# Changes to a nanobody against a STAS domain protein

The target is a STAS domain-containing protein from a Nitrospinota bacterium.

Target sequence: MRIEIKKTGNVTVVELFGNIKTSDDYGLFKDTVDEMLKTGAINIILNCKEVHFINSSGLGRLILASKRVKENGGALKVTNLSDELMELFTFTMLDTKIQIYETEEEALKSFE

Starting nanobody, numbered sequentially along the chain: EVQLVESGGGLVQAGGSLRLSCVASGITGSLKFMAWYRQPPGNERDWVATIGRSTIFYADSVKGRFTVSRDNAKNTLYLQMNSLEPEDTATYYCWDPRRSIWGQGTLVTVSS

The two are predicted to dock like this:
Amino acid sequence: MRIEIKKTGNVTVVELFGNIKTSDDYGLFKDTVDEMLKTGAINIILNCKEVHFINSSGLGRLILASKRVKENGGALKVTNLSDELMELFTFTMLDTKIQIYETEEEALKSFE
Amino acid sequence: EVQLVESGGGLVQAGGSLRLSCVASGITGSLKFMAWYRQPPGNERDWVATIGRSTIFYADSVKGRFTVSRDNAKNTLYLQMNSLEPEDTATYYCWDPRRSIWGQGTLVTVSS
């Protein structure tokens, strides 16, 4: 998995590329969230346009990250899920625990 | 702005039927991923059913009794509820996971 980060105002956009399915993927994701929280970046968008697969452990890591961000007074929101990933989120009820937007633009508006 | 409005709730005797509607306004596309949830009095919201791209999923407690459908020409989601039981008493909500929007709810009361 590869991660790119950009800032737009008080929002940090995390672009994820590839899959979330290995210990290295989980470690990279956790370290990225930890660093953002250390620096006070608490309004977070995960852009999943280039995410192809997430296993059950990867979904668990997303829930944990969302909880940690909320505990720090922020929100972690997800965008650009494929139809396949959207079905996975809905089946696991993750769609009720993590705020989802169709586009990065809509998610940015939600932080205004 | 997208809004969801549920209707069709009411009082019904056990064994009866109701058809709920959820009308989406402000939609520029189709209703690809929609769900029904219910909140029994004094309890948390429980998942009822999801209609996705190619599949429909039901909670075990409603399988065979409830049917989800949608009419994309009318931007309307339906829940046909048959063989109603007192345990089906709840406020029923439609959910748009791609926009993170709940409807306002419609109350269904099933008397014994």

All structures and shifts in binding described here come from computation, not from experiment.

Variant 1. What happens to predicted binding when the starting nanobody, the first reference, receives S100I in CDR3? Result: It likely goes down. Neither the serine nor the isoleucine version settles into a reliable position on the target, so no contacts can explain the drop. The starting nanobody remains the reference.

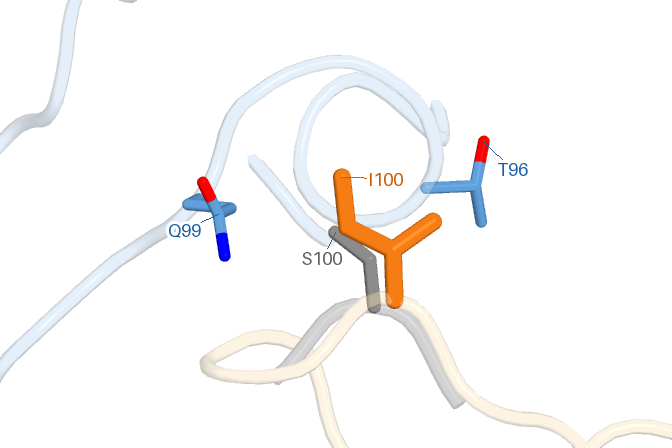
S100I near target T96 and Q99, with the old binder laid onto the new pose, the old side chain gray, the new one orange and target residues blue. Here and below, any dashes link polar atoms that lie close in one sampled model; the text follows the consensus of the predictions, so the two can differ.

Variant 2. Is the F57Y variant, changed in CDR2, predicted to be a stronger binder? Result: No, it likely binds about as well. The reference has no dependable pose for comparison, while the tyrosine rests against target F91. Keeping the aromatic ring and adding a hydroxyl brings no evident advantage, and the change is not kept.

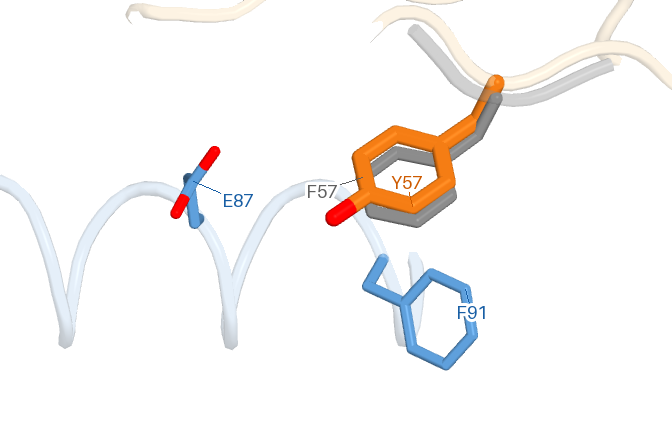
F57Y shown with target E87 and F91.

Variant 3. Is K32R, in CDR1, expected to increase the affinity of the binder for the target? Result: No; a decrease is expected. Both side chains are positively charged, but the binder's placement is uncertain with either, leaving the loss unexplained. The reference keeps its lysine.

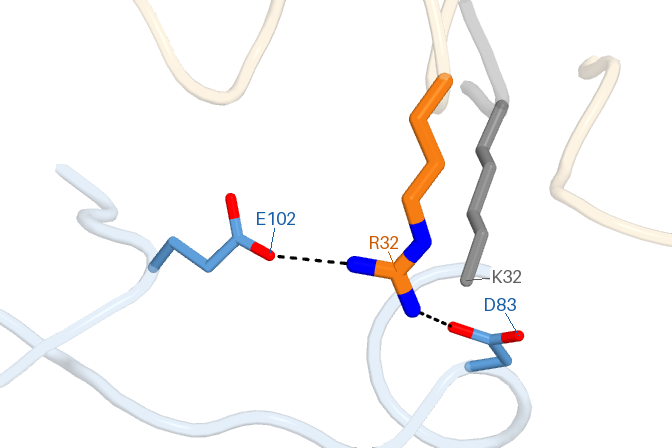
K32R shown with target D83 and E102.

Variant 4. What happens to predicted binding in the R98Y variant, changed in CDR3? Result: It likely goes up. With arginine there is no trustworthy pose, whereas the tyrosine lies against target M86, I100, Y101 and E102. A flat aromatic ring plausibly suits this largely hydrophobic patch better than a flexible, charged side chain. The R98Y variant becomes the reference.

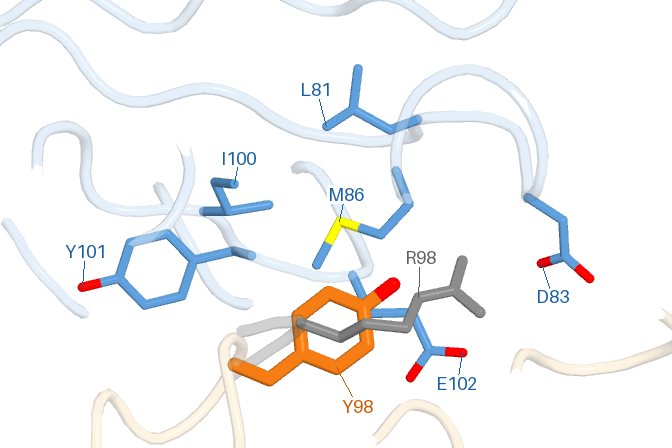
R98Y shown with target L81, D83, M86, I100, Y101 and E102.

Variant 5. Is the S100Q variant modelled as a stronger binder? Result: No, it likely binds about as well. The CDR3 serine has no lasting contact with the target, while the longer glutamine reaches a hydrogen bond to the backbone of target D95. That bond may do little more than replace one with water. The reference is unchanged.

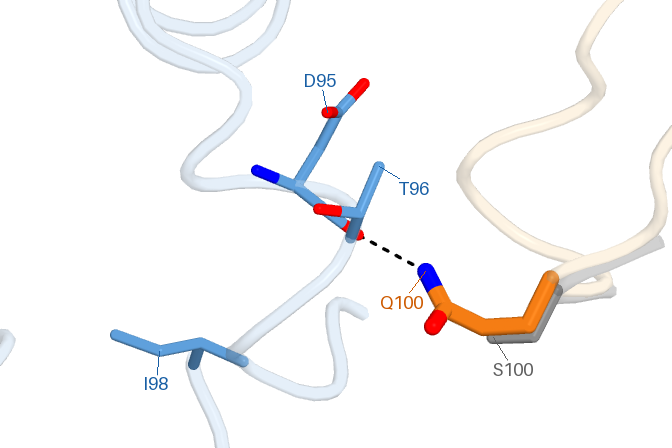
S100Q shown with target D95, T96 and I98.

Variant 6. Is S54K, in CDR2, expected to increase affinity? Result: No; little change is expected. The serine hydrogen-bonds to target D83 through both its backbone and its side chain. Lysine retains only the backbone bond and forms no salt bridge, and binder Y37 loses its packing against target T90. The serine's hydroxyl seems dispensable, but lysine offers no gain and is not adopted.

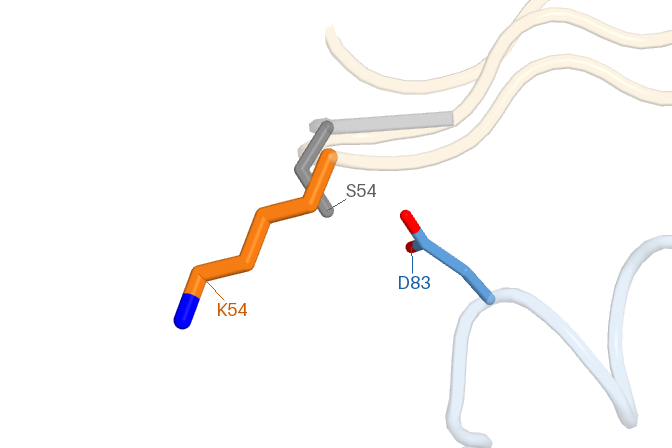
S54K shown with target D83.

Variant 7. What happens to predicted binding in the T50Q variant, changed in CDR2? Result: It likely goes down. The threonine donates or accepts a hydrogen bond with target T90, and with glutamine the binder no longer has a well-defined pose. Glutamine can also hydrogen-bond, but it is probably too long for such close quarters. Threonine stays.

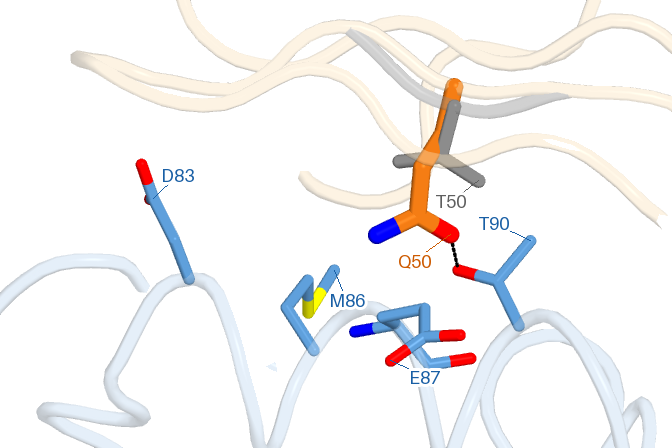
T50Q shown with target D83, M86, E87 and T90.

Variant 8. Is the Y98D variant predicted to be a stronger binder? Result: No, it is likely a much weaker one. The CDR3 tyrosine covers target M86, I100, Y101 and E102, while the aspartate version cannot be placed with confidence. Aspartate removes the ring and would bring a negative charge near target E102, both plausible costs. The reference keeps Y98.

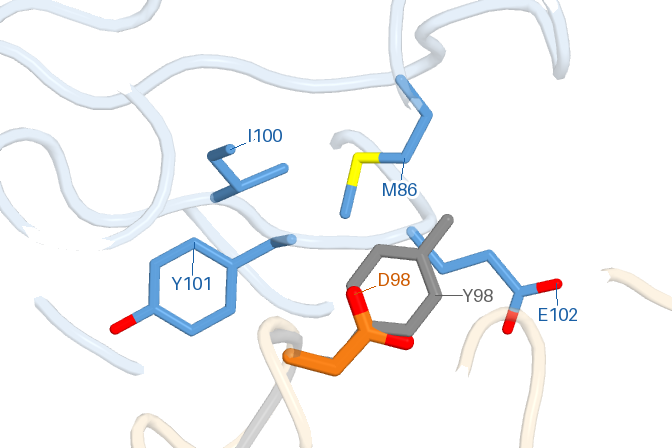
Y98D, with the variant laid onto the earlier design's pose, shown with target M86, I100, Y101 and E102.

Variant 9. Is A35W, in CDR1, expected to increase affinity? Result: No; a large decrease is expected. The alanine only grazes target T90, and with tryptophan the pose becomes unreliable. A light contact need not mean spare room: the bulky indole probably crowds the target or neighboring binder residues. Alanine is retained.

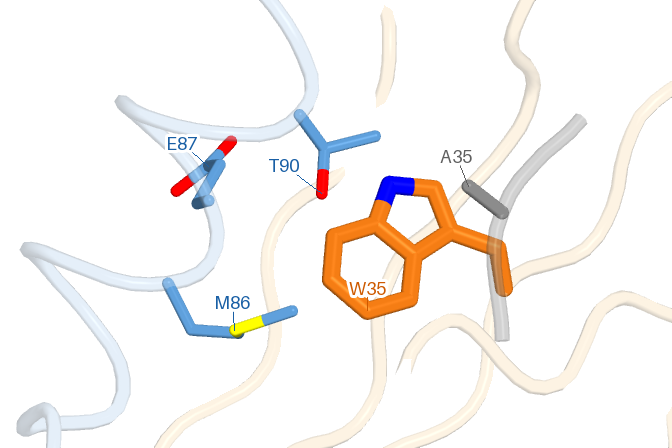
A35W shown with target M86, E87 and T90.

Variant 10. What happens to predicted binding in the P97I variant, changed in CDR3? Result: It likely goes up sharply. The proline sits against target M86 and D95, while isoleucine keeps M86 and trades D95 for target I100. Its branched hydrocarbon side chain seems a better match for these nonpolar residues, and removing proline may also let the loop adjust.

Contacts shift elsewhere too. Binder Y37 gives up its packing and hydrogen bond with target T90 and moves against target T96, binder T50 gains packing with target T90, and binder R53 loses a backbone hydrogen bond to target D83. The gain may therefore reflect a wider resettling. The new reference carries R98Y+P97I.

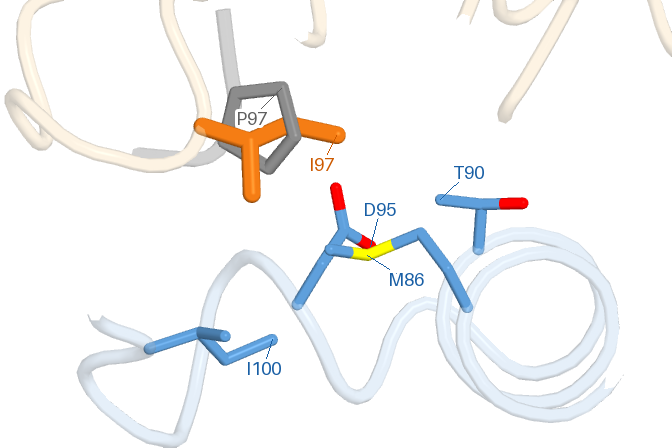
P97I shown with target M86, T90, D95 and I100.

Variant 11. Is the F57K variant modelled as a stronger binder? Result: No, it is likely a weaker one. In CDR2, phenylalanine and lysine both lie against target E87, and binder T55 gains a hydrogen bond to E87 in the variant. The lysine forms no salt bridge, however. Since tyrosine was tolerated earlier, the broad surface of a ring may matter more here than opposite charge. F57 stays.

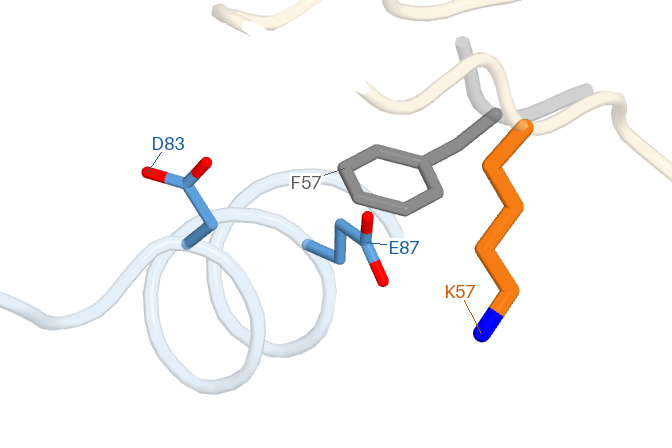
F57K shown with target D83 and E87.

Variant 12. Is S54T expected to increase affinity? Result: No; affinity is expected to be about the same. In this reference the CDR2 serine only brushes target D83, whereas threonine hydrogen-bonds to it. As with S54K, making or losing a bond from this position seems to count for little. The change is not carried forward.

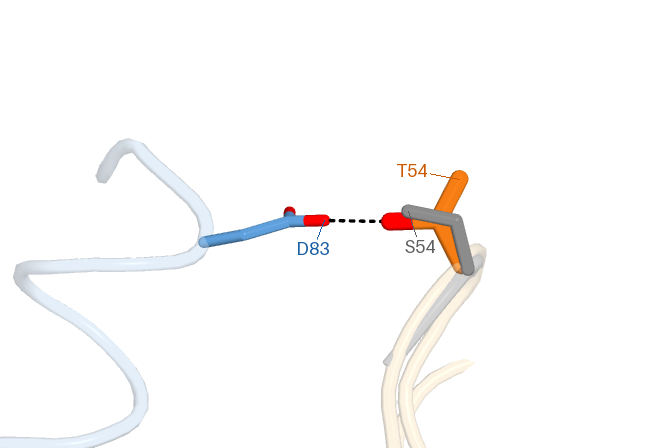
S54T shown with target D83.

Variant 13. What happens to predicted binding in the R99K variant, changed in CDR3? Result: It likely goes down. Neither arginine nor lysine touches the target consistently, so the contacts do not account for the loss. An effect on the loop's shape is possible but unproven. The reference keeps R99.

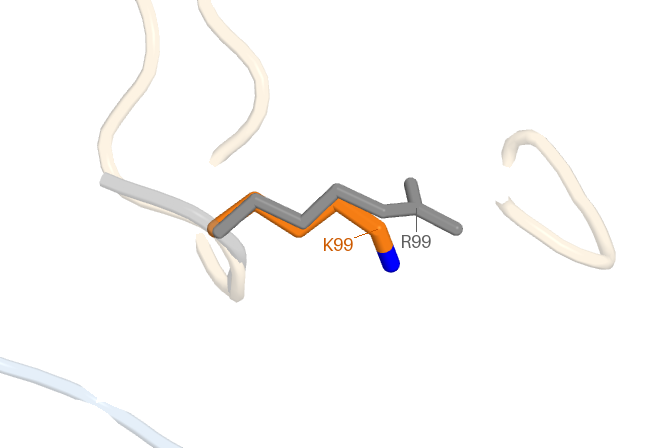
R99K, with no target residue close enough to be drawn.

Variant 14. Is the Y98N variant predicted to be a stronger binder? Result: No, it is likely far weaker. Asparagine replaces the ring that lies across target M86, I100, Y101 and E102, and no dependable pose remains. Because asparagine is neutral, charge repulsion is unlikely to be the whole explanation for Y98D; lost packing fits both results. Tyrosine stays.

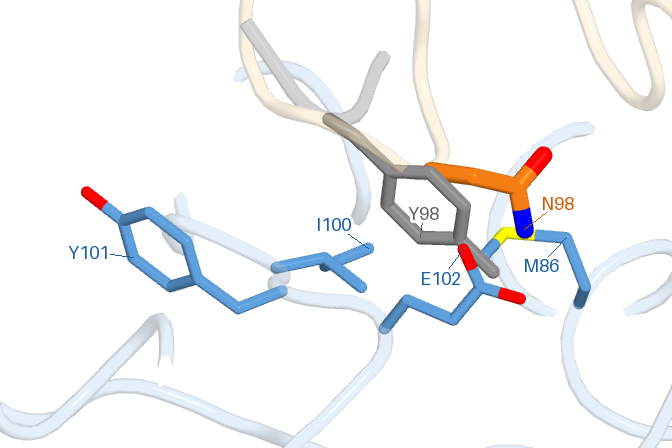
Y98N shown with target M86, I100, Y101 and E102.

Variant 15. Is I97F expected to increase affinity? Result: No; a steep decrease is expected. The CDR3 isoleucine nestles against target M86 and I100, while the phenylalanine version has no clear placement. Both are hydrophobic, so shape is the likely issue: the site seems to take more than proline offers but not a wide, rigid ring. I97 is retained.

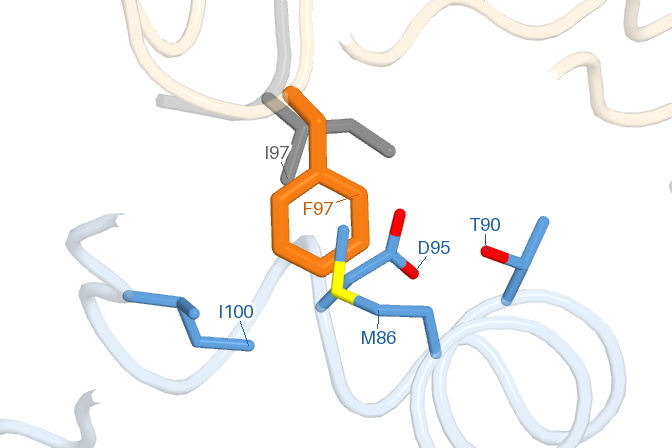
I97F shown with target M86, T90, D95 and I100.

Variant 16. What happens to predicted binding in the Y98W variant? Result: It likely falls a long way. Tyrosine's packing with target M86, I100, Y101 and E102 gives way to an uncertain pose. Being aromatic is apparently not enough, perhaps because the double ring is too large or the hydroxyl is missed. The reference is unchanged.

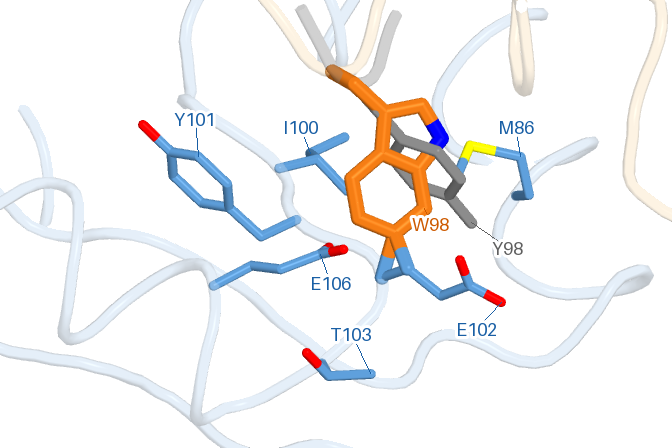
Y98W shown with target M86, I100, Y101, E102, T103 and E106.

Variant 17. Is the K32R variant, now made on the R98Y+P97I reference, predicted to be a stronger binder? Result: Yes, likely stronger. The CDR1 lysine packs against target E102 and forms a salt bridge with it. Arginine loses the packing but forms salt bridges with both E102 and E106 of the target, as its broad guanidinium group allows. The same change was unfavorable in variant 3, which suggests that it helps only once CDR3 holds the binder in place. This variant becomes the reference.

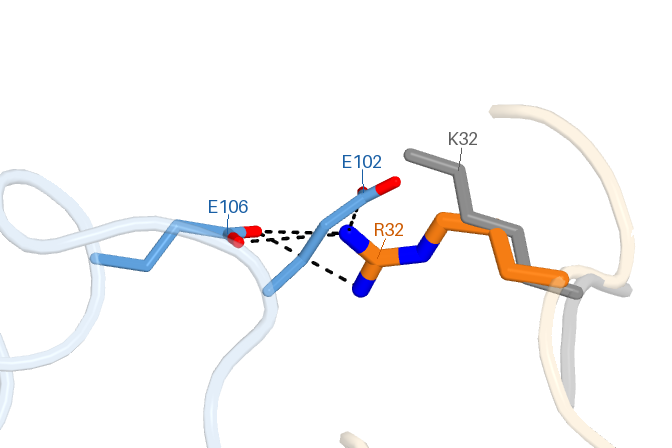
K32R shown with target E102 and E106.

The best design overall carries K32R+P97I+R98Y. It is predicted to bind far better than the starting nanobody, though confidence in its modelled interface is only moderate.

Final sequence: EVQLVESGGGLVQAGGSLRLSCVASGITGSLRFMAWYRQPPGNERDWVATIGRSTIFYADSVKGRFTVSRDNAKNTLYLQMNSLEPEDTATYYCWDIYRSIWGQGTLVTVSS

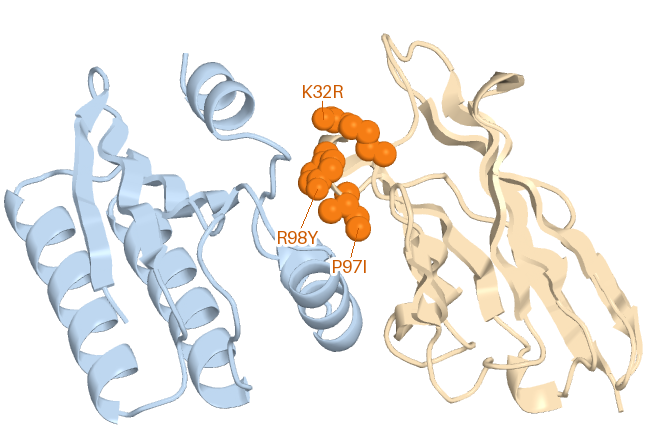
The whole final complex, with the target pale blue, the binder pale orange and the side chains that differ from the start as orange spheres.

For this target, the predictions favor a close hydrophobic fit around its M86 and I100. The binder supplies this with a branched aliphatic isoleucine at 97 and a tyrosine at 98, which also reaches target Y101 and E102. With those in place, arginine is favored at binder position 32, pairing with target E102 and E106, while binder R53 also forms a salt bridge with E102.

The rest of the modelled interface relies largely on aromatic side chains and threonines. Binder F57 lies against target D83 and E87, and a short polar T50 bonds to target T90. Other contacts were never tested by substitution: binder F33 and T55 meet target D83, W47 covers target T90 and F91, and binder Y37, W95 and W102 gather around target T96, with the first two hydrogen-bonding to target D95.

The predictions argue against extra bulk at binder positions 35 and 50, phenylalanine at 97, and either small polar residues or tryptophan at 98. They also disfavor lysine at 57 and, for reasons the contacts leave open, lysine at 99 and isoleucine at 100. Added hydrogen bonds from binder positions 54 and 100 bring no predicted gain, so the shape of the fit at 97 and 98 appears to matter most.